A lone phenylalanine, the only aromatic residue in a largely helical site rich in arginine, glutamate and glutamine, marks this surface of a bacterial glutamyl-tRNA amidotransferase. Its designed partner is a 75-residue minibinder.

Target sequence: MLKNSNGSKYMLHEQIQNGIKEAMMAKDKVRLETMRGMVAGFTNFLVSKNRKPDEMLIDAEVLEVITRLAKQRKDSIEQFQKGNREDLVKEEKAQLAILETYLPKLMDKGEVEKIAQVKKDELGVTDGTKKGMLMSALMKELKGKADGTLVKEVVDALF

Starting binder sequence: REYTPADRRLVRQADRKFRRAKEIMRKARERGPAQASEKDRAQAYDLALQAGRIFYDYRVDPTEARKRKQWIIDQ

Structure prediction before any mutation:
Amino acid sequence: MLKNSNGSKYMLHEQIQNGIKEAMMAKDKVRLETMRGMVAGFTNFLVSKNRKPDEMLIDAEVLEVITRLAKQRKDSIEQFQKGNREDLVKEEKAQLAILETYLPKLMDKGEVEKIAQVKKDELGVTDGTKKGMLMSALMKELKGKADGTLVKEVVDALF
Amino acid sequence: REYTPADRRLVRQADRKFRRAKEIMRKARERGPAQASEKDRAQAYDLALQAGRIFYDYRVDPTEARKRKQWIIDQ
């Protein structure tokens, strides 16, 4: 994708705008609707800040918008599940999956489990008496890469 | 409920979408219960979802967001 004079500042916004054209050409309706929703979200973000609707968002602002859109999809899934509308749940999940491809990926449980087992072996922790040592080492190593609650769950399950 | 000037613009945008959704379903039902096409329902639900997303995503009024989703469930 082509960059402007400060291309790294607006990389995600430009990528998403161009991805709409690709989704149209591929006739990918779910992706097209999701990406159009992102662009509409960018416009609403700008207006809420008294900025011109044709301005570009920096990547941090794009991530803020997409994070909110993903949260909305999760809340809709919960509500539609309670309403026994699995047809709508399926549609919301498909859009959520696309939104999540643009968000920073934290390690999943399997990835954390692999690292935790390796560190447990390296430290020679065989029972719960040194669990805190393992937890501290993992929190230090995985800072910013994994959810702290998930790391705790994984460590607890090793004992 | 009173909204800020910026939020009033978002509310108007959401209300236009929701009115369109209701009109689609009203017209579909005038032809009979079995006449509402899958396309009509999908279009109306998408517009209602978009309206709710405006209320929720920009923290304008989450209660109104839930009402739009409940309307979809009730159809």
């Amino acid at each position: 994708m082509l960059k402007n004079s400060n291309g790294s500042k607006y990389m995600l916004h430009e990528q998403i705008q161009n991805g709409i054209k690709e989704a149209m050409m591929a006739k990918d309706k779910v992706r097209l609707e999701t990406m159009r929703g992102m662009v509409a979200g960018f416009t609403n973000f700008l207006v809420s800040k008294n900025r011109k609707p044709d301005e570009m968002l920096i990547d941090a602002e794009v991530l803020e918008v997409i994070t909110r859109l993903a949260k909305q999809r999760k809340d809709s899934i919960e509500q539609f599940q309670k309403g026994n509308r699995e047809d709508l749940v399926k549609e919301e999940k498909a859009q959520l999956a696309i939104l999540e491809t643009y968000l920073p990926k934290l390690m999943d449980k399997g990835e954390v489990e692999k690292i935790a087992q390796v560190k447990k072996d390296e430290l020679g922790v065989t029972d719960g008496t040194k669990k805190g040592m393992l937890m501290s080492a993992l929190m230090k190593e995985l800072k910013g890469k994994a959810d702290g609650t998930l790391v705790k769950e994984v460590v607890d399950a090793l004992f | 409920r009173e909204y800020t000037p910026a939020d009033r613009r978002l509310v108007r945008q959401a209300d236009r979408k929701f009115r369109r959704a209701k009109e689609i379903m009203r017209k579909a039902r005038e032809r009979g219960p079995a006449q509402a096409s899958e396309k009509d329902r999908a279009q109306a639900y998408d517009l209602a979802l978009q309206a709710g997303r405006i209320f929720y995503d920009y923290r304008v009024d989450p209660t109104e967001a839930r009402k739009r989703k409940q309307w979809i469930i009730d159809q």

All structures here are computed, and the effect of each edit is inferred from those predictions rather than measured. Each trial is compared with the baseline, the best design so far. Residues belong to the binder unless assigned to the target.

## Trial 1

The edits are Arg9Glu, Asp57Glu and Ile73Lys, and the predicted hold on the target is looser. In the baseline, Arg9 on helix 1 grazes target Asn44, Asp57 on helix 2 rests against target Leu69 and Gln72, and Ile73 on helix 3 covers target Gln79, Phe80 and Gly83. The variant cannot be placed reliably. Lysine may suit the aromatic patch poorly, but its effect is not isolated.

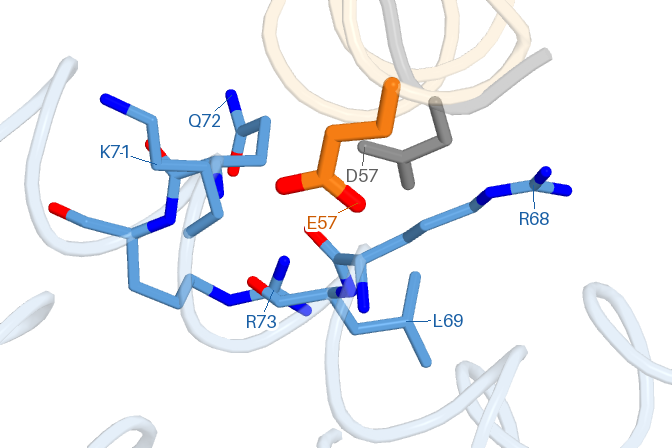
Asp57Glu is overlaid on the earlier pose near target Leu69 and Gln72, with the old side chain gray, the new one orange and target residues blue. Here and below, any dashes link polar atoms that lie close in one sampled model; the text follows the consensus of the predictions, so the two can differ.

## Trial 2

Here Arg9Pro, Gln13Asn and Asp57Pro are examined, and predicted binding is diminished. Gln13 has no stable contact to lose, and no dependable pose emerges. Both prolines fall within helices, where they probably disrupt backbone hydrogen bonding.

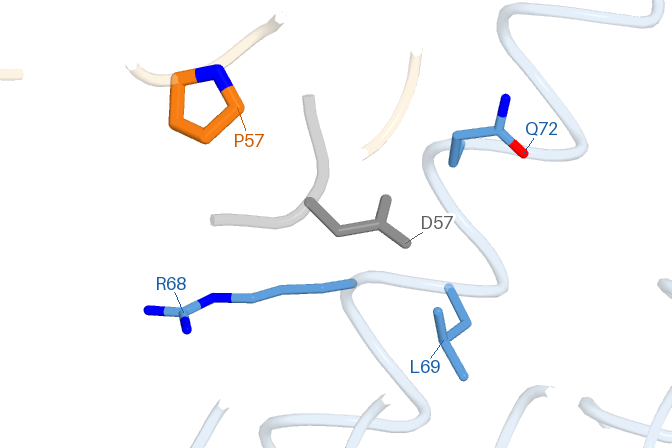
Asp57Pro is overlaid on the earlier pose beside target Arg68, Leu69 and Gln72.

## Trial 3

If the binder undergoes Tyr56Arg, the complex is expected to form less readily. Tyr56, on helix 2, lies against target Gln72 and hydrogen-bonds to target Asp75. Losing those contacts may explain the result, although the arginine's placement is uncertain.

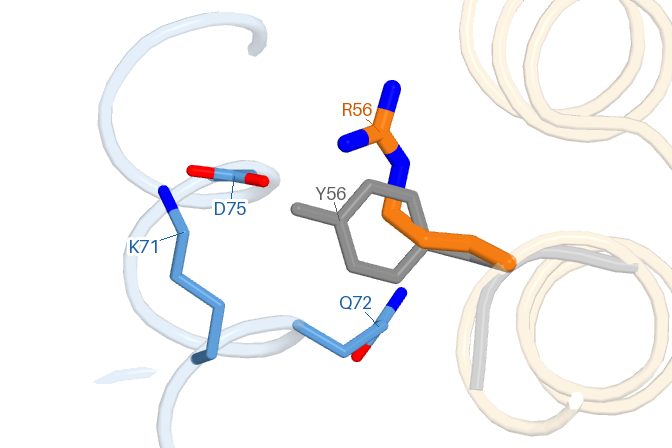
Tyr56Arg is overlaid on the earlier pose near target Gln72 and Asp75.

## Trial 4

With Tyr45Phe and Ile73Leu, modelled engagement of the target wanes. Tyr45 on helix 2, which only brushes target Arg85, loses its hydroxyl, while residue 73 changes its branching beside target Phe80. Without a trustworthy pose, neither edit can be singled out.

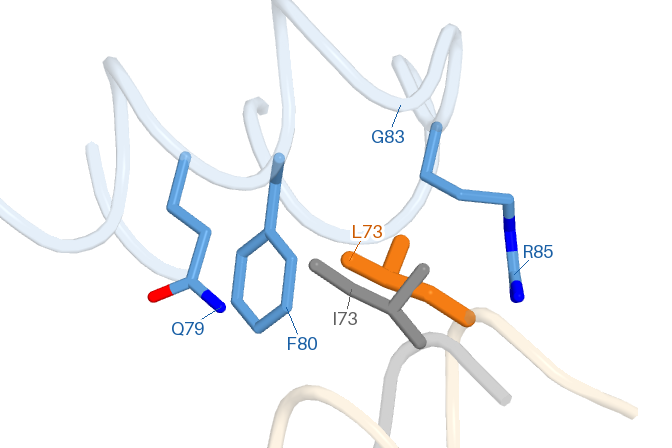
Ile73Leu is shown with target Gln79, Phe80 and Gly83.

## Trial 5

Relative to the baseline, Ile72Phe and Ile73Leu make a poorer predicted binder. Ile72, on helix 3, makes a backbone hydrogen bond to target Arg85. Reshaping two adjacent side chains may unsettle this end of the helix, but the variant's position is unresolved.

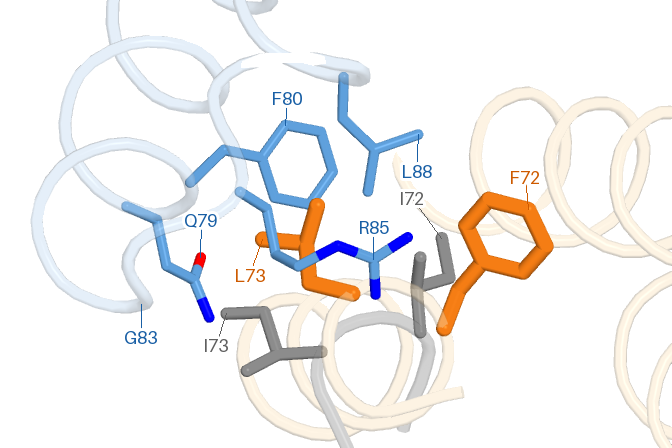
Ile72Phe and Ile73Leu are overlaid on the earlier pose near target Phe80 and Arg85.

## Trial 6

With Arg53Lys and Ile72Thr, the modelled complex seems more loosely bound. Arg53, on helix 2, lies against the like-charged target Arg73, forms a salt bridge with target Glu92 and hydrogen-bonds to target Gln95. Lysine offers fewer hydrogen-bond donors and threonine less nonpolar surface. Either could matter, and no reliable pose distinguishes them.

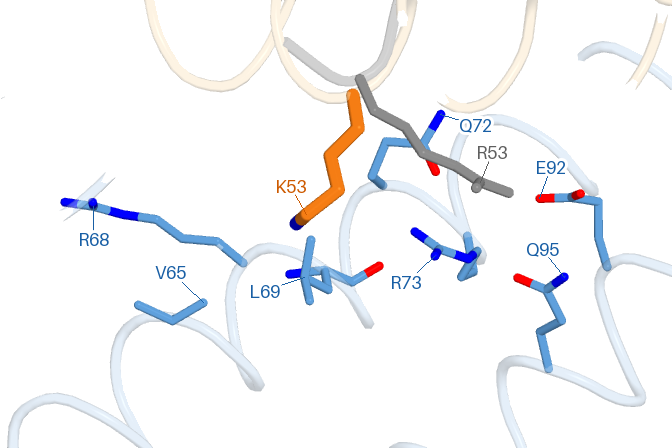
Arg53Lys is overlaid on the earlier pose near target Arg73, Glu92 and Gln95.

## Trial 7

The edits are Tyr56Arg and Lys69Phe, and the predicted hold is far tighter. Both are carried forward. On helix 3, Lys69 lies across target Ser76, Gln79 and Phe80, hydrogen-bonding to the glutamine, whereas Phe69 settles against the Phe80 ring.

The pose shifts. Arg56 still touches target Gln72 but trades target Asp75 for a hydrogen bond to target Ser76 and a salt bridge with target Glu92, despite lying against target Arg73. Arg53 leaves that arginine and pairs with target Glu33, which is no longer close to the binder's like-charged Asp46.

Since Tyr56Arg alone is unfavorable, Lys69Phe makes the difference in this background. Aromatic packing plausibly supports a pose in which the arginines find acidic partners.

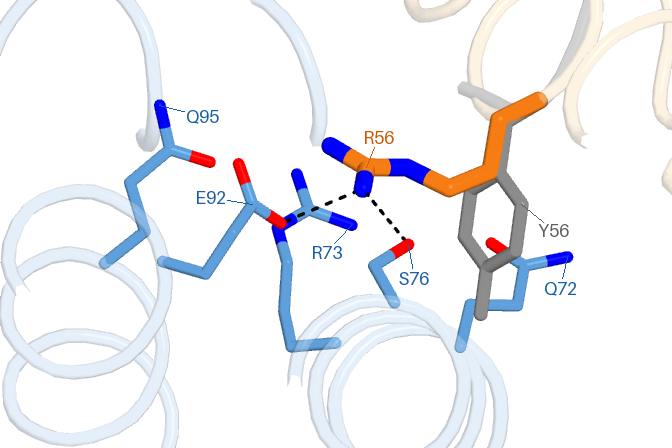
Tyr56Arg is shown near target Arg73, Ser76 and Glu92, with the old binder laid onto the new pose.

## Trial 8

Here Arg1Glu, Tyr58Val and Phe69Thr are examined, and predicted binding is greatly diminished. The terminal Arg1 has no lasting contact, while Tyr58 on helix 2 rests on target Ala40 and makes a backbone hydrogen bond to target Asn44. Two interface rings disappear together, and the variant has no dependable placement.

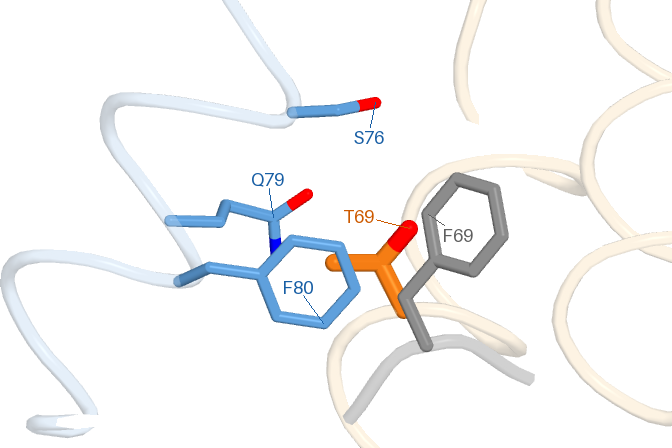
Phe69Thr is shown with target Ser76, Gln79 and Phe80.

## Trial 9

If the binder undergoes Phe69Thr alone, the complex is expected to form far less readily. The pose again becomes uncertain, so this edit suffices for a large loss. Small, polar threonine presumably cannot replace a broad ring against target Phe80.

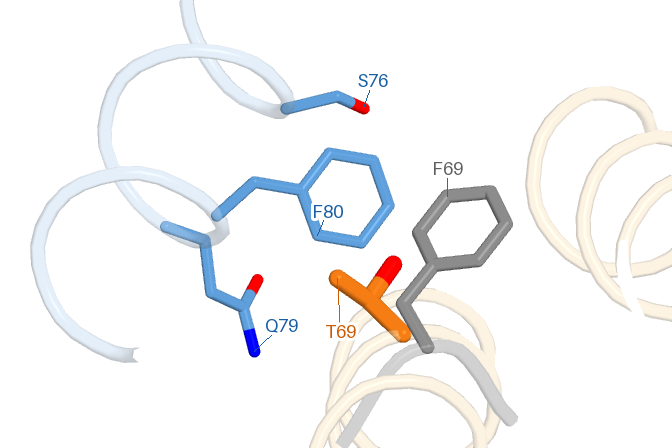
Phe69Thr appears beside target Phe80, with Ser76 and Gln79 nearby.

## Trial 10

With Arg59Val, modelled engagement intensifies, and the edit joins the baseline. Neither residue at this helix 2 position touches the target consistently, so the contacts do not explain the gain.

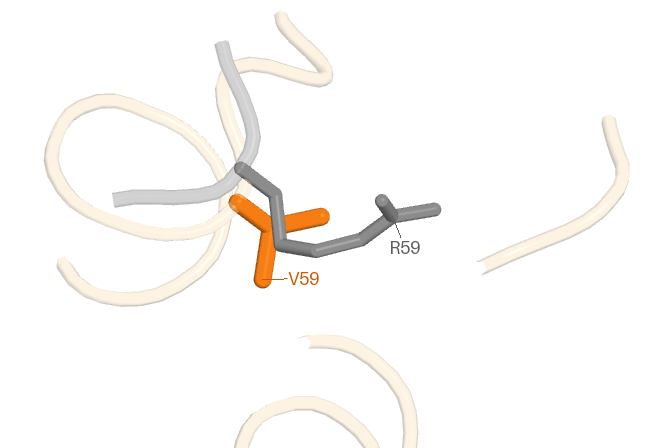
Arg59Val is shown with no target residue near enough to draw.

## Trial 11

Relative to the baseline, Arg66Glu and Phe69Leu make a much poorer predicted binder. Arg66, on helix 3, holds target Gln79 through packing and a backbone hydrogen bond, whereas Glu66 scarcely reaches it. Leu69 still meets target Phe80, but without an aromatic face. Both losses may contribute.

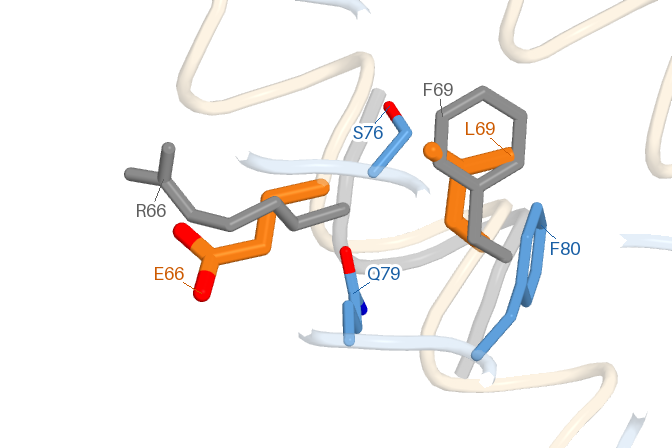
Arg66Glu and Phe69Leu are shown with target Gln79 and Phe80.

## Trial 12

With Phe69Ser, the modelled complex seems far more loosely bound. Serine still touches target Phe80, which suggests that contact alone is insufficient and that the size and aromatic character of the side chain matter.

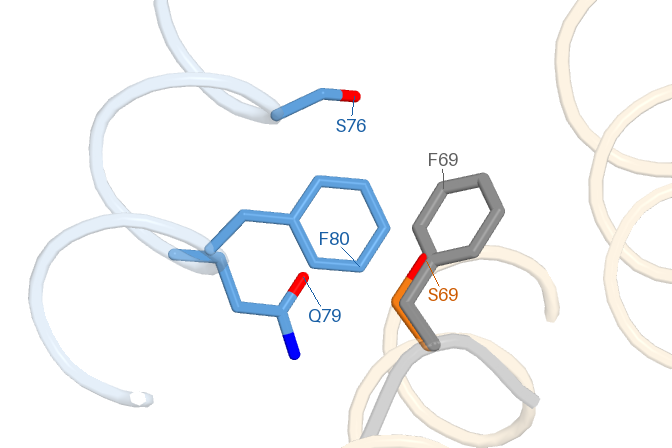
Phe69Ser is shown with target Ser76, Gln79 and Phe80.

## Trial 13

The edits are Tyr45Ile, Arg66Pro and Ile72Phe, and the predicted hold is far looser. Residue 45 stays against target Arg85. Pro66 keeps the backbone bond to target Gln79 but loses the packing, and may strain helix 3. Phe72 retains contact with target Leu88 and adds target Phe80, yet gives up the backbone bond to target Arg85.

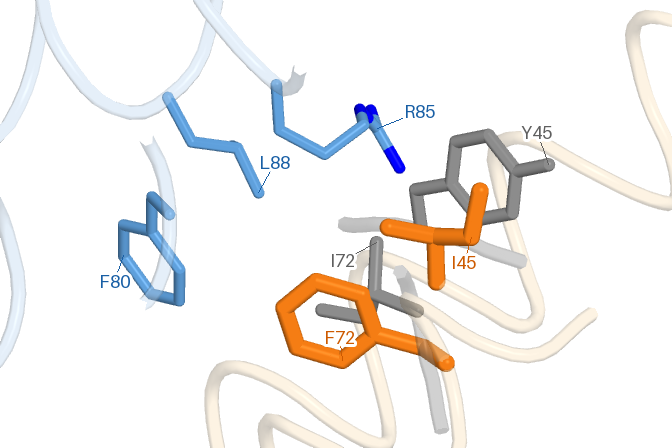
Tyr45Ile and Ile72Phe are shown with target Phe80, Arg85 and Leu88.

## Trial 14

Here Arg53His and Ile72Glu are examined, and predicted binding is sharply diminished. Arg53 bridges target Glu33, Glu91 and Glu92, a cluster that the shorter, mostly neutral histidine only skims. Glu72 exchanges its backbone bond and its packing against target Leu88 for a salt bridge with target Arg85. Tyr45 leaves that arginine, while Leu49 reaches target Leu88. The new contacts apparently cannot offset those lost.

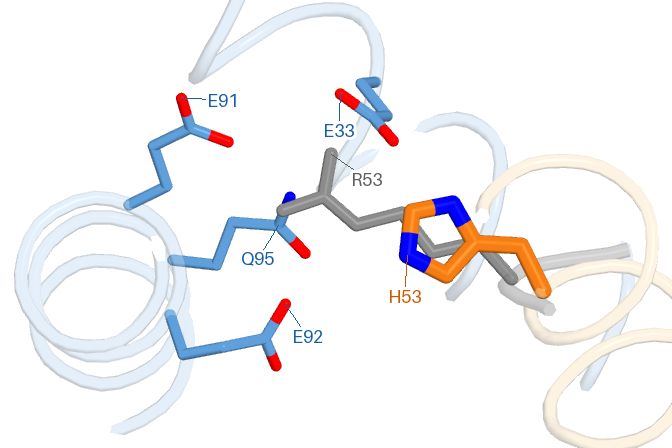
Arg53His is shown with target Glu33, Glu91 and Glu92.

## Trial 15

If the binder undergoes Pro33Glu, Tyr45Asp and Val60Asp, the complex is expected to form more readily. All three are carried forward. Asp45 turns packing against target Arg85 into a salt bridge. In a loop, residue 60 leaves target Asn44 to pair with target Arg68, and Phe69 also gains contact with target Ser76. Residue 33, in another loop, has no stable contact either way. Charge pairing is the likely benefit, though no edit is isolated.

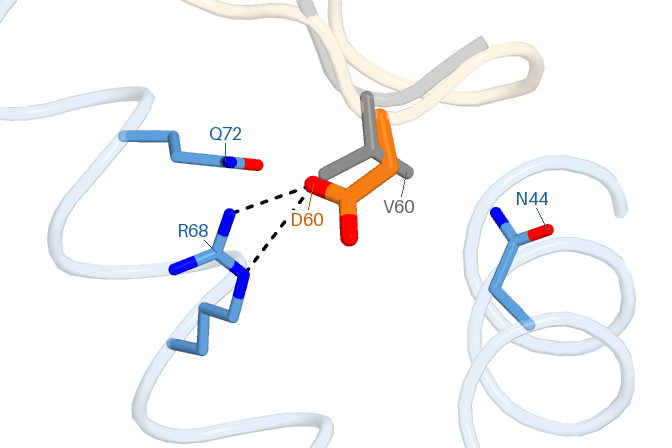
Val60Asp is shown with target Asn44, Arg68 and Gln72.

## Trial 16

With Lys39Glu and Ile73Val, modelled engagement persists about unchanged, and the baseline stays. Residue 39, on helix 2, has no regular partner in either form. Val73 loses target Gln79 but keeps target Phe80 and Gly83, so a smaller β-branched residue seems adequate.

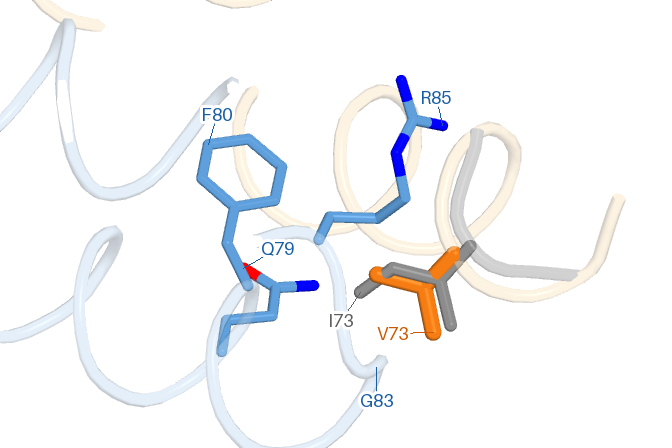
Ile73Val is shown with target Gln79, Phe80 and Gly83.

## Trial 17

Relative to the baseline, Leu49Phe, Asp57His and Ile73Leu make a far poorer predicted binder. On helix 2, residue 49 extends its contact from target Phe80 to target Leu88, Glu91 and Glu92. His57 replaces a salt bridge to target Arg73 with hydrogen bonds to that arginine and target Gln95, and touches target Gly37. Leu73 adds target Arg85, and Tyr58 and Asp60 also gain contacts. The lost charge pair, or crowding near the glutamates, may outweigh these additions.

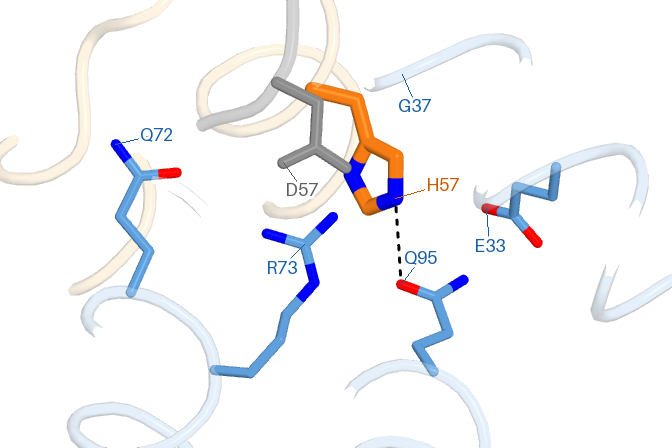
Asp57His is shown with target Gly37, Arg73 and Gln95.

## Trial 18

With Arg53Asn and Arg56Glu, the modelled complex seems much more loosely bound. Both arginines that pair with the target's glutamates are gone, and one becomes an acid. Lost attraction and added repulsion are plausible causes, though no reliable pose is available.

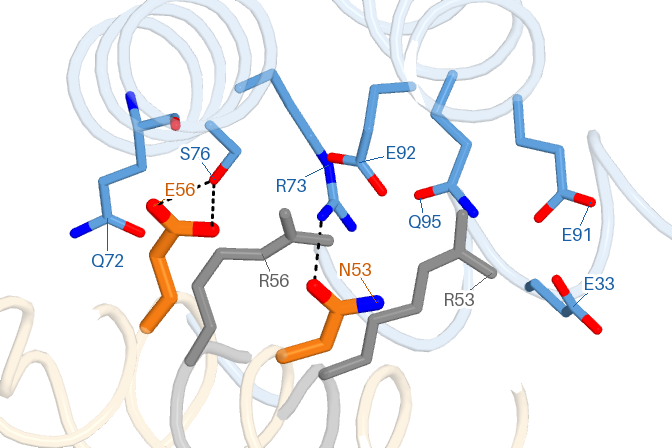
Arg53Asn and Arg56Glu are shown with target Glu33, Glu91 and Glu92.

## Trial 19

The edits are Asp57Glu, Arg66Gly and Ile72Leu, and the predicted hold is far looser. Glu57 keeps the bridge to target Arg73, and Gly66 the backbone bond to target Gln79. Leu72 keeps target Leu88 and adds target Phe80 and Arg85. These contacts explain little. Glycine may destabilize helix 3, and Asp45 now lies near the like-charged target Asp87.

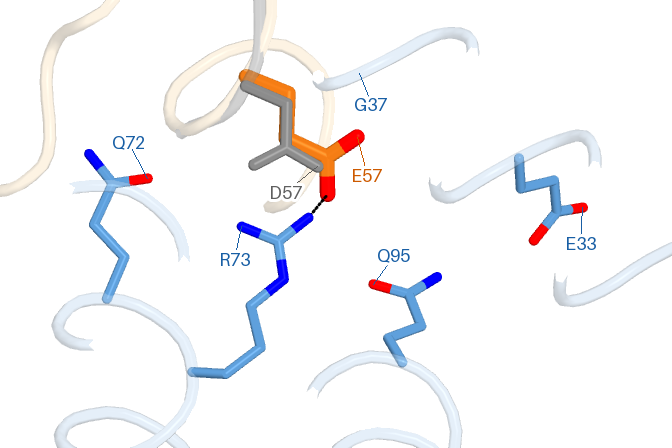
Asp57Glu is shown with target Gln72, Arg73 and Gln95.

## The design and its site

The best design carries Pro33Glu, Tyr45Asp, Tyr56Arg, Arg59Val, Val60Asp and Lys69Phe. It is predicted to bind far better than the start, with a confidently modelled interface.

Final binder sequence: REYTPADRRLVRQADRKFRRAKEIMRKARERGEAQASEKDRAQADDLALQAGRIFRDYVDDPTEARKRFQWIIDQ

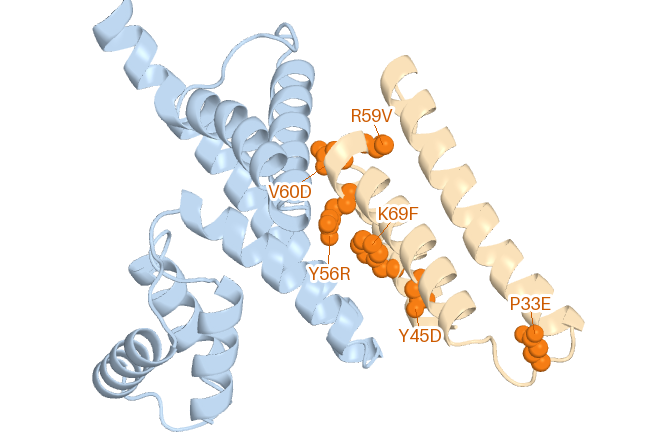
The final complex has the target in pale blue, the binder in pale orange and side chains that differ from the start as orange spheres.

The predictions favor a nonpolar cluster around target Phe80 and Leu88: phenylalanine at binder position 69, supported by Leu49, Ile72 and a β-branched residue at 73. Elsewhere, Tyr58 rests on target Ala40, while Gln70 and the backbone of Arg66 hydrogen-bond to target Gln79.

They also favor matched charges, with arginines at 53 and 56 facing the target's glutamates and aspartates at 45, 57 and 60 facing target Arg85, Arg73 and Arg68, respectively.

The clearest thing to avoid is a small polar residue at 69. Combined edits also argue, less directly, against removing those charges, putting leucine at 73, replacing Ile72, or placing proline or glycine within the helices, even where the modelled contacts survive.